The bromodomain of human BRD9 poses a problem of mixed chemistry. At the site considered here, loops and short stretches of helix present aromatic and aliphatic side chains right beside exposed backbone groups and charges. A binder has to cover the greasy surfaces while finding partners for the polar groups it takes away from water.

The target sequence is: NESTPIQQLLEHFLRQLQRKDPHGFFAFPVTDAIAPGYSMIIKHPMDFGTMKDKIVANEYKSVTEFKADFKLMCDNAMTYNRPDTVYYKLAKKILHAGFKMMSKQ

The starting design is a 92-residue minibinder: MSELERLKAEFRALAASGDATPEELLDVYQRMREANFAEFKAELRAAGEIGEDDEEEWSEETKRRLREKRRSLYDDYGREFLRLYREALARQ

Predicted complex (target, then binder):
Amino acid sequence: NESTPIQQLLEHFLRQLQRKDPHGFFAFPVTDAIAPGYSMIIKHPMDFGTMKDKIVANEYKSVTEFKADFKLMCDNAMTYNRPDTVYYKLAKKILHAGFKMMSKQ
Amino acid sequence: MSELERLKAEFRALAASGDATPEELLDVYQRMREANFAEFKAELRAAGEIGEDDEEEWSEETKRRLREKRRSLYDDYGREFLRLYREALARQ
């Protein structure tokens, strides 16, 4: 019931990262129904919803592990989607902005 | 003819050819997804339901409707895409 300091920090980071995704593109796991062939191309999917579940389950041992999942999510989008799509462009933008935000202390 | 309708026709032509590569199929489908999203935005803007700001946060209802719009494209074309994509990979 009571969250730990790392959980509180990561939940703060996650809220700020999700604000950079105003249309919810990354809010839930990508399914083959909305991105056909996705499971054949992307072997290690990640999304903000899964990251939230992992924070709640206290699965992140460090901020570094959380950042790795965020990068994985963005890298997956840039692998599956063409560079000229809104999905690729957003992933690239929030990867850089998100790491910058999380490095400011 | 809208960009989405043009791309649907391109997809049907690739499907009928019987020899599309995985790359050709994925390319046309991703362009269809992009056009479908652009069409969704245009429709909501015309109805006054969202503004012109691409960074505007959308309501949960609007996000849900986007998911439905994406699902509809899948129901009409995505299952066929997946079948063709798997077949094309097997030919490589």
């Amino acid at each position: 019931n009571e969250s730990t300091p790392i959980q509180q920090l990561l939940e703060h980071f996650l809220r700020q990262l999700q604000r950079k995704d105003p249309h919810g593109f990354f809010a839930f796991p990508v399914t083959d129904a909305i991105a056909p062939g996705y499971s054949m191309i992307i072997k290690h999917p990640m999304d903000f919803g899964t990251m939230k579940d992992k924070i709640v389950a206290n699965e992140y041992k460090s901020v570094t592990e959380f950042k790795a999942d965020f990068k994985l999510m963005c890298d997956n989008a840039m692998t599956y989607n063409r560079p000229d799509t809104v999905y690729y462009k957003l992933a690239k933008k929030i990867l850089h902005a998100g790491f910058k935000m999380m490095s400011k202390q | 003819m809208s960009e989405l309708e043009r791309l649907k026709a391109e997809f049907r032509a690739l499907a009928a050819s019987g020899d599309a590569t995985p790359e050709e199929l994925l390319d046309v489908y991703q362009r269809m997804r992009e056009a479908n999203f652009a069409e969704f935005k245009a429709e909501l803007r015309a109805a006054g339901e969202i503004g012109e700001d691409d960074e505007e946060e959308w309501s949960e209802e609007t996000k849900r409707r986007l998911r439905e719009k994406r699902r509809s494209l899948y129901d009409d074309y995505g299952r066929e895409f997946l079948r063709l994509y798997r077949e094309a990979l097997a030919r490589q």

The binder meets the target with its second and third helices and the loop between them. Each round makes one or more swaps in the parent, meaning the best design so far. All structures and outcomes here are computed predictions, so experiments might tell a different story.

## Round 1: W58F/R70Q

What happens when W58F shrinks a ring in the binder's loop and R70Q removes a charge from helix 3? The predicted effect is strongly positive, and this design becomes the parent.

F58 keeps tryptophan's backbone hydrogen bond with target P22 and still rests against target H23, though it gives up the hydrogen bond to that histidine. Q70 touches target I34, as arginine did. Elsewhere, H23 gains contact with binder F37 and loses a backbone hydrogen bond from binder E56. These shifts don't readily explain so large a gain, and neither swap can be credited alone.

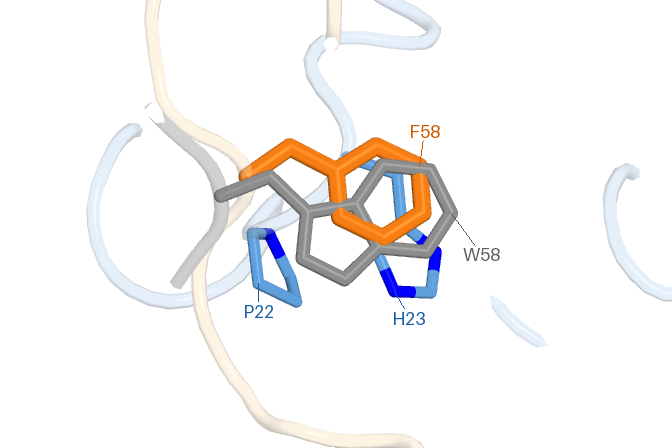
W58F beside target P22 and H23, with the old side chain in gray, the new one in orange and target residues in blue. Dashes in these pictures mark polar contacts in a single prediction; the text goes by what most predictions agree on, which may be fewer bonds.

## Round 2: G51D/F58L

How does the loop respond to G51D/F58L? The pair has a strongly negative predicted effect, so the parent stays.

Position 51 has no steady contact with the target as either residue. L58 keeps the contacts with target P22 and H23, but binder D54, E55 and L66 lose their links to target H23, K93 and F25, respectively. This round alone cannot separate the two swaps.

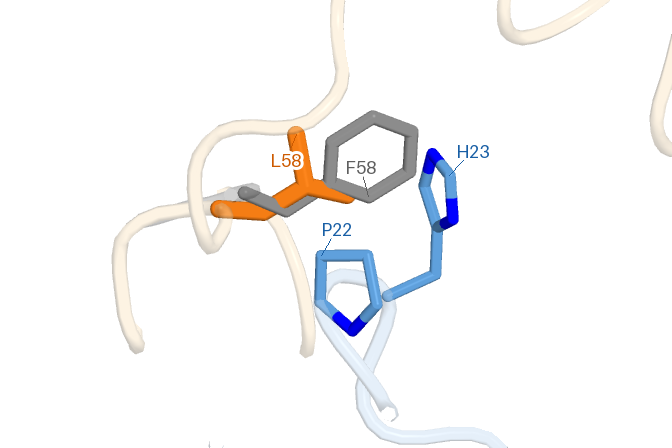
F58L with target P22 and H23.

## Round 3: Q70M

Does Q70M, a greasier side chain of similar length, suit the neighboring target I34? The predicted effect is negative, and large.

Methionine contacts I34 just as glutamine does. Over on helix 2, however, binder L26 loses target I41, and binder Q30 stops packing against target Y80 and R82. The cost may lie in how the whole binder sits.

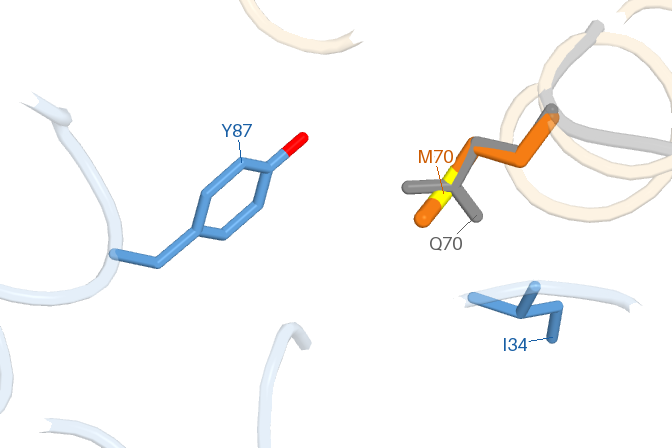
Q70M near target I34 and Y87.

## Round 4: Q70F

What about a ring at the same position, with Q70F? Its predicted effect is negative.

Phenylalanine gives up glutamine's contact with target I34 and only grazes target A33 and Y87. Binder D27 also loses its salt bridge to target R82. The rigid ring seems to find no snug seat here.

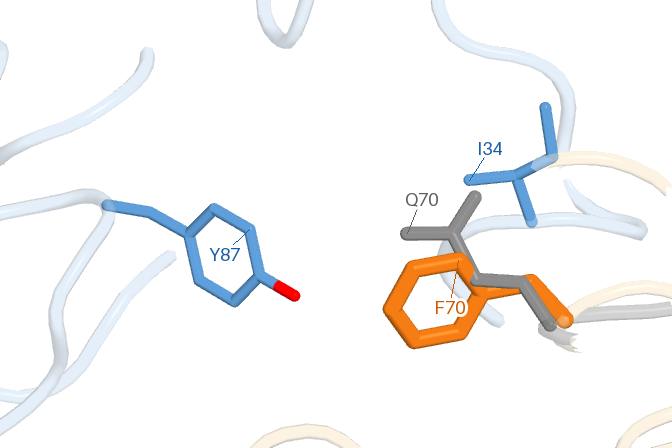
Q70F alongside target I34 and Y87.

## Round 5: D27Q

Can a neutral amide stand in for an acid on helix 2, as in D27Q? The swap has a large negative effect in the prediction.

Glutamine still lies against target R82 but cannot form aspartate's salt bridge. A new bridge between binder R31 and target D84 does not make up the difference, which suggests that pairing with R82 is especially useful.

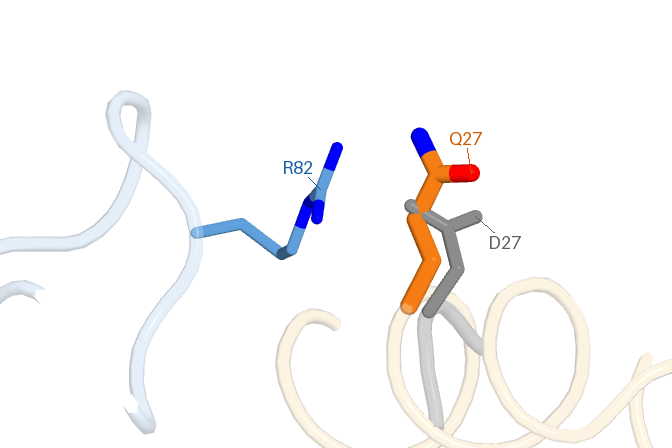
D27Q facing target R82.

## Round 6: L66A

What does trimming a leucine on helix 3 with L66A do? The predicted effect is sharply negative.

Leucine leans on target F25, while alanine makes no steady contact. Binder F37 also loses target V86, and binder R33 loses its hydrogen bond to target N81. New hydrogen bonds appear elsewhere, but apparently cannot replace this hydrophobic support.

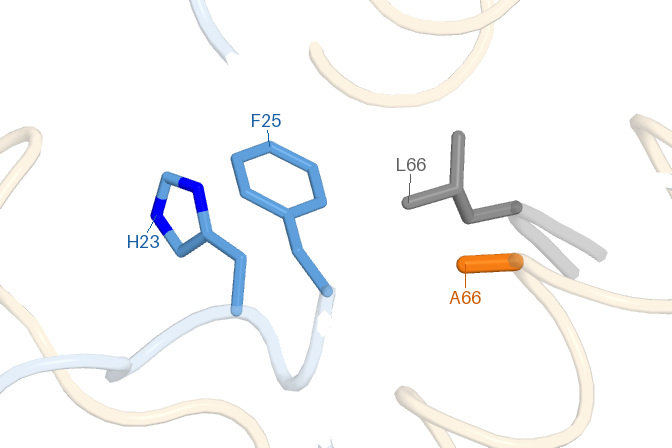
L66A with target H23 and F25.

## Round 7: D27A/Y74F

How does the binder fare when D27A/Y74F removes a carboxylate and a hydroxyl? Together, the swaps have a negative predicted effect.

F74 retains tyrosine's contacts with target D32, A33 and P36. A27 touches target R82 but loses the salt bridge. Given round 5, the missing charge is the likelier cause, although Y74F is not tested alone.

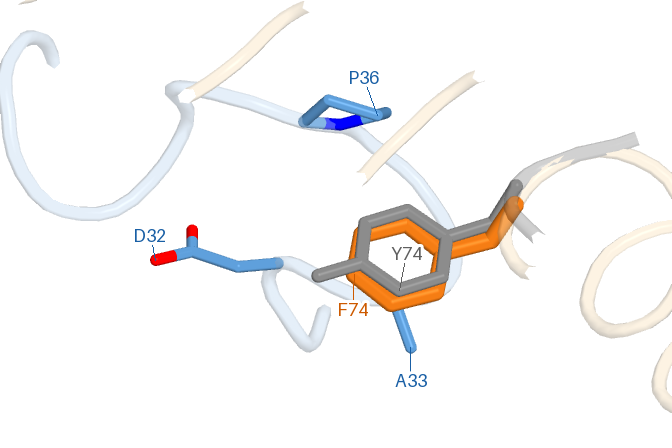
Y74F beside target D32, A33 and P36.

## Round 8: Q30Y

Is there room on helix 2 for Q30Y? The predicted effect is heavily negative.

In the parent, glutamine hydrogen-bonds to the backbone of target Y80 and R82 and nestles against both, along with N81. With tyrosine, the binder cannot be placed reliably, so there are no new contacts to interpret. A bulky ring plausibly cannot reproduce the amide's close fit to the backbone.

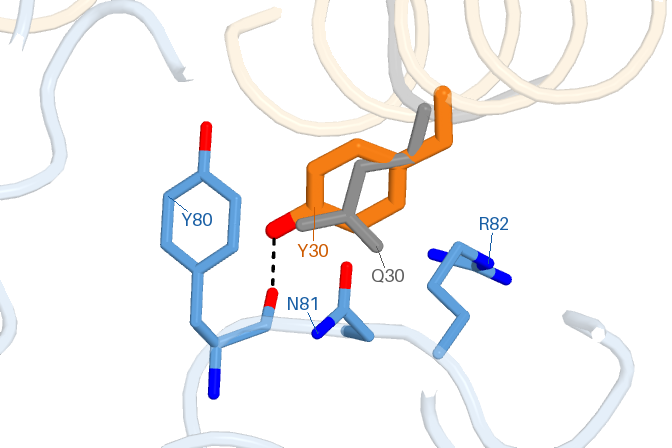
Q30Y with target Y80, N81 and R82.

## Round 9: Q70W

What does Q70W, a larger ring that can donate a hydrogen bond, bring? The predicted effect comes out negative.

Tryptophan keeps target I34, reaches target F25 and Y87, and hydrogen-bonds to the latter. Meanwhile, binder R33 loses its bond to target N81, and binder L26 and R86 lose target I41 and M40. A richer set of local contacts may come at the expense of the wider interface.

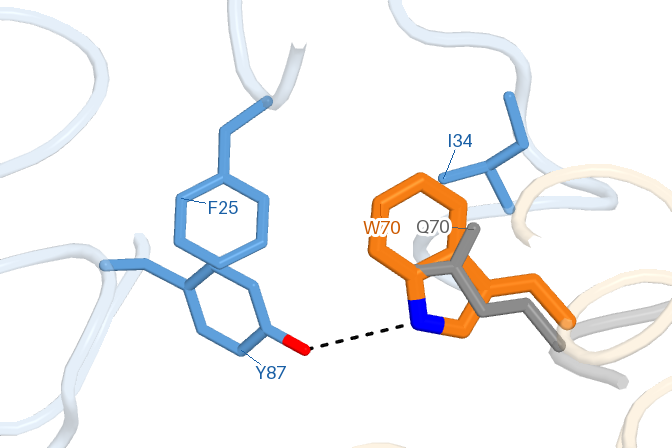
Q70W among target F25, I34 and Y87.

## Round 10: R33L

Can a hydrophobic side chain do an arginine's job, with R33L? The prediction shows a strongly negative effect.

Arginine hydrogen-bonds to target N81 and the backbone of target I34 while lying against A35 and Y87. Leucine merely brushes I34 and Y87. This spot appears to need both reach and hydrogen-bond donors, and leucine's side chain offers neither.

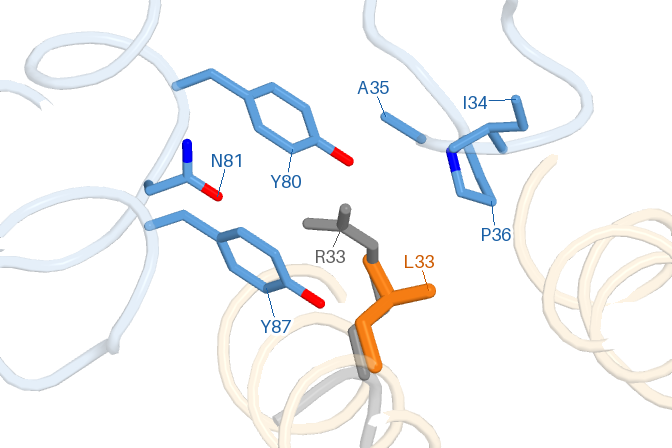
R33L amid target I34, A35, P36, Y80, N81 and Y87.

## Round 11: F58L

What does F58L do without G51D? On its own, its predicted effect is strongly negative, so it could account for round 2.

Leucine again preserves the contacts with target P22 and H23, and again binder D54 loses its hydrogen bond to H23 and binder L66 loses target F25. The repeated pattern suggests that the ring helps hold neighboring parts of the binder in place.

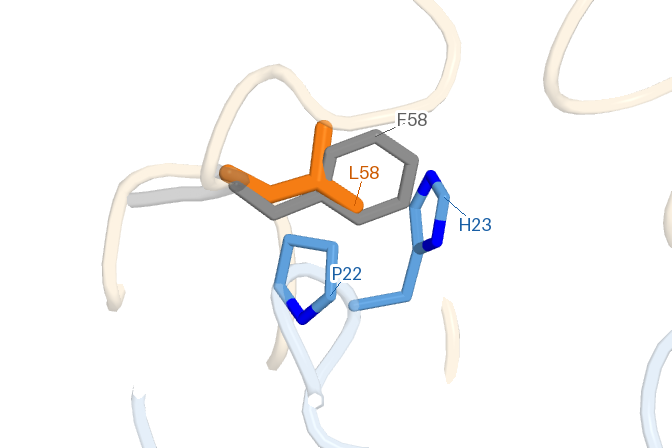
F58L next to target P22 and H23.

## Round 12: E34N

How does a shorter, neutral side chain perform in E34N? The predicted effect is positive, and the swap joins W58F/R70Q in the parent.

Asparagine keeps glutamate's contact with target T85 and its hydrogen bond to the backbone of target V86, while no longer packing against V86. No added contact explains the gain. Perhaps an amide makes the same bond at a lower cost of shedding water than a carboxylate.

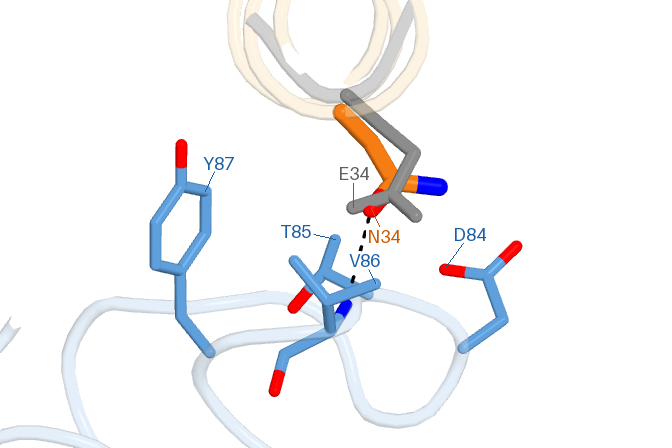
E34N with target D84, T85, V86 and Y87.

## Round 13: K63V

What follows when K63V puts a compact side chain in place of a lysine on helix 3? A slightly positive predicted effect carries this swap into the parent.

Lysine lies against target H23 and G24, whereas valine only skims H23. Binder R67 picks up contact with target I34, which might contribute, but so small a gain supports little interpretation.

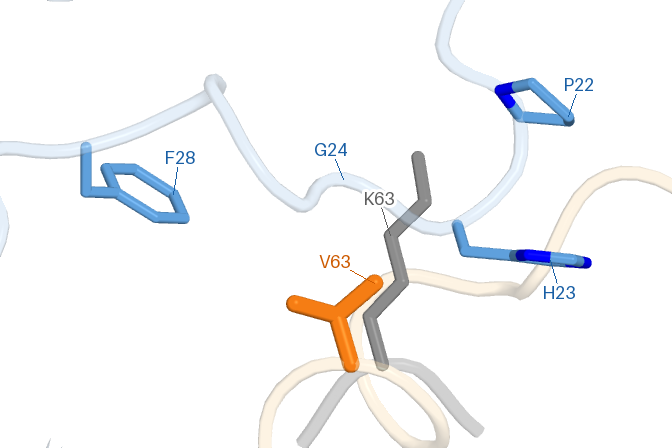
K63V near target P22, H23, G24 and F28.

## Round 14: Y85M

Can a flexible chain replace a ring near the end of helix 3, through Y85M? Here the predicted effect is negative.

Tyrosine rests on target M40, but methionine finds no lasting contact. Binder L26 also loses target I41 and Y80, so the ring may help seat this whole edge of the interface.

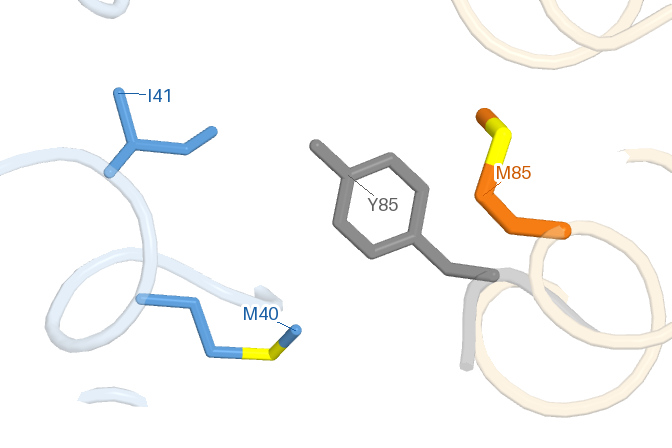
Y85M opposite target M40 and I41.

## Round 15: D54H

What does D54H do in the binder's loop? The predicted effect is about neutral, and the parent is kept.

Histidine loses the backbone hydrogen bond to target H23 and stays only in glancing contact. Binder E55 also loses its salt bridge to target K93. Both links seem dispensable here, which makes their loss a weak explanation for round 2.

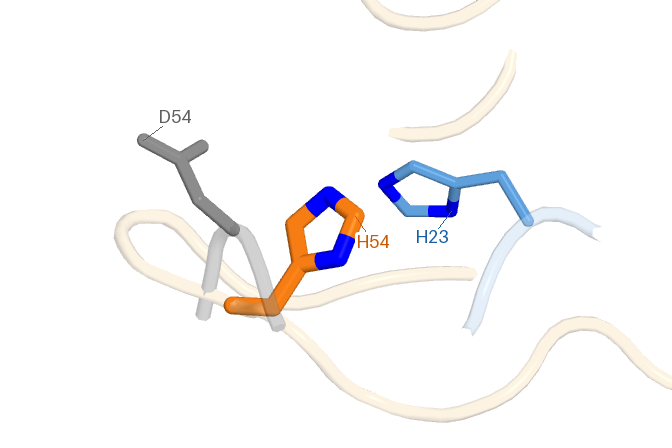
D54H beside target H23.

## Round 16: G78F

What happens when G78F adds a ring where helix 3 has no side chain? The effect is predicted to be strongly negative.

Glycine scarcely reaches target P36, and phenylalanine makes real contact with it. But binder Q30 loses its hydrogen bond to the backbone of target R82, and binder R33 loses target A35. The added bulk may wedge the surfaces apart.

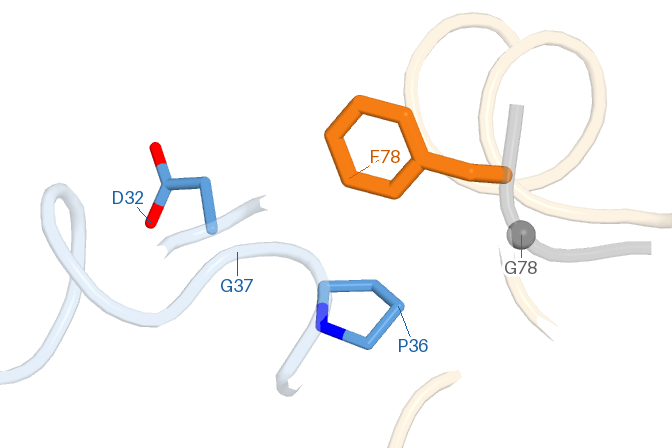
G78F with target D32, P36 and G37.

## Round 17: F37Y

Does the hydroxyl added by F37Y matter? The prediction is essentially unchanged, so the parent keeps phenylalanine.

Both rings contact target F25 and V86. Tyrosine trades packing against target H23 for a hydrogen bond to it, apparently an even exchange.

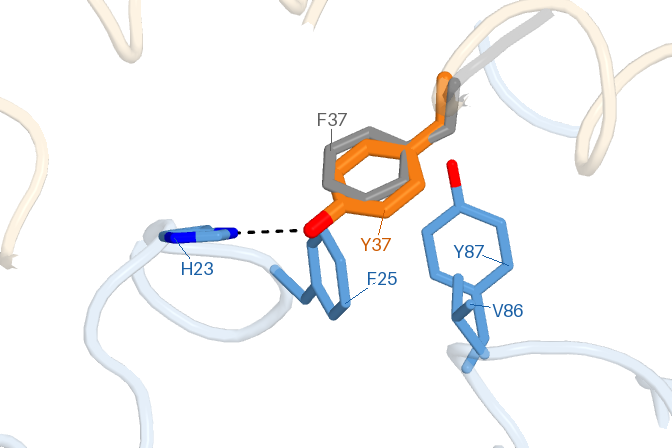
F37Y among target H23, F25, V86 and Y87.

## Round 18: L26H

How does a polar ring sit on helix 2 with L26H? Its predicted effect is mildly negative.

Leucine's hydrophobic contacts with target I41 and Y80 give way to a hydrogen bond to the Y80 backbone. Target R82 also switches salt-bridge partners, from binder D27 to E23. These replacements may recover much of what is lost.

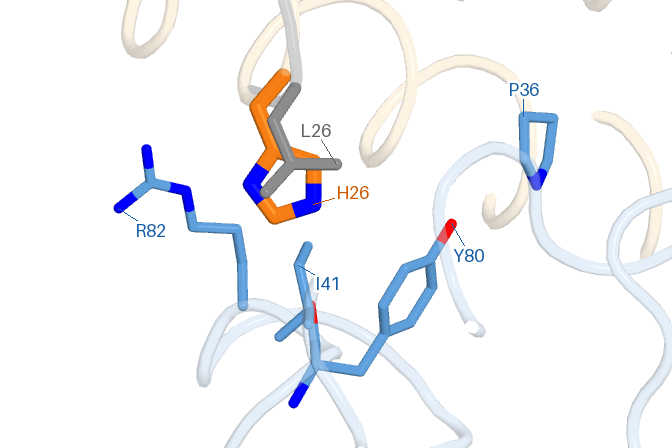
L26H near target P36, I41, Y80 and R82.

## Round 19: Q70G

What if Q70G removes the side chain altogether? The swap has a negative predicted effect.

In the current parent, glutamine contacts target I34 and hydrogen-bonds to target Y87. Glycine does neither, just grazing target A33. Binder Y74 gains a hydrogen bond to the I34 backbone while binder R33 loses its own. Glycine may also loosen the helix.

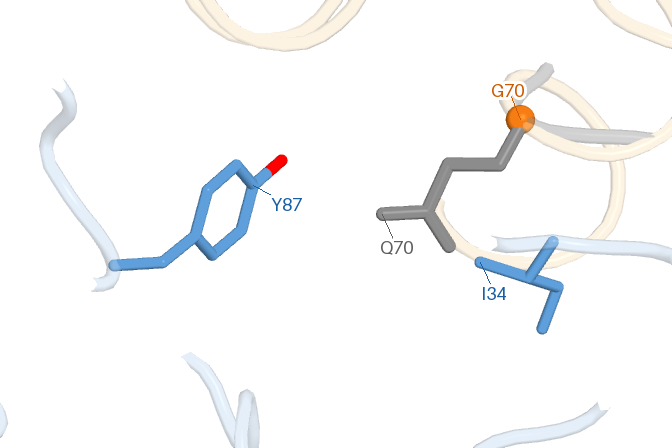
Q70G with target I34 and Y87.

## What the predictions favor

The best design overall is the parent from round 13, carrying E34N/W58F/K63V/R70Q. Relative to the start, the predicted effect is strongly positive, and the interface is modelled with confidence.

Its sequence is: MSELERLKAEFRALAASGDATPEELLDVYQRMRNANFAEFKAELRAAGEIGEDDEEEFSEETVRRLREKQRSLYDDYGREFLRLYREALARQ

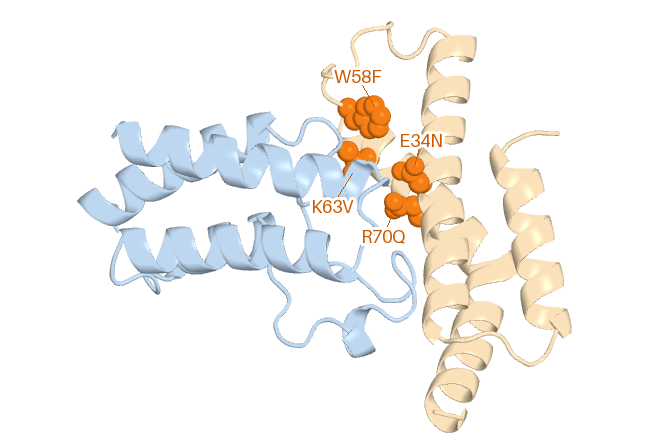
The final complex, with the target in pale blue, the binder in pale orange and the side chains that differ from the start as orange spheres.

On helix 2, the predictions favor precisely placed polar groups. Binder D27 supplies an acid for target R82, Q30 an amide for the backbone of target Y80 and R82, and R33 a long donor spanning target I34 and N81. At binder position 34, a short neutral amide serves the backbone of target V86 better than glutamate does.

Around these, the predictions favor hydrophobic cover: binder L66 on target F25, Y85 on target M40 and, more mildly, L26 on target I41 and Y80. Binder position 37 accepts phenylalanine or tyrosine, while position 58, beside target H23, strongly prefers phenylalanine to leucine. At binder position 70, glutamine does better than methionine, phenylalanine, tryptophan or glycine. Positions 54 and 63 appear more forgiving.

The changes to avoid in the binder are neutralizing D27, replacing R33 with a short hydrophobic residue, trimming L66 and putting bulky rings at 30, 70 or 78. In these models, keeping the polar network on helix 2 and its hydrophobic surroundings intact tends to count for more than adding a new contact.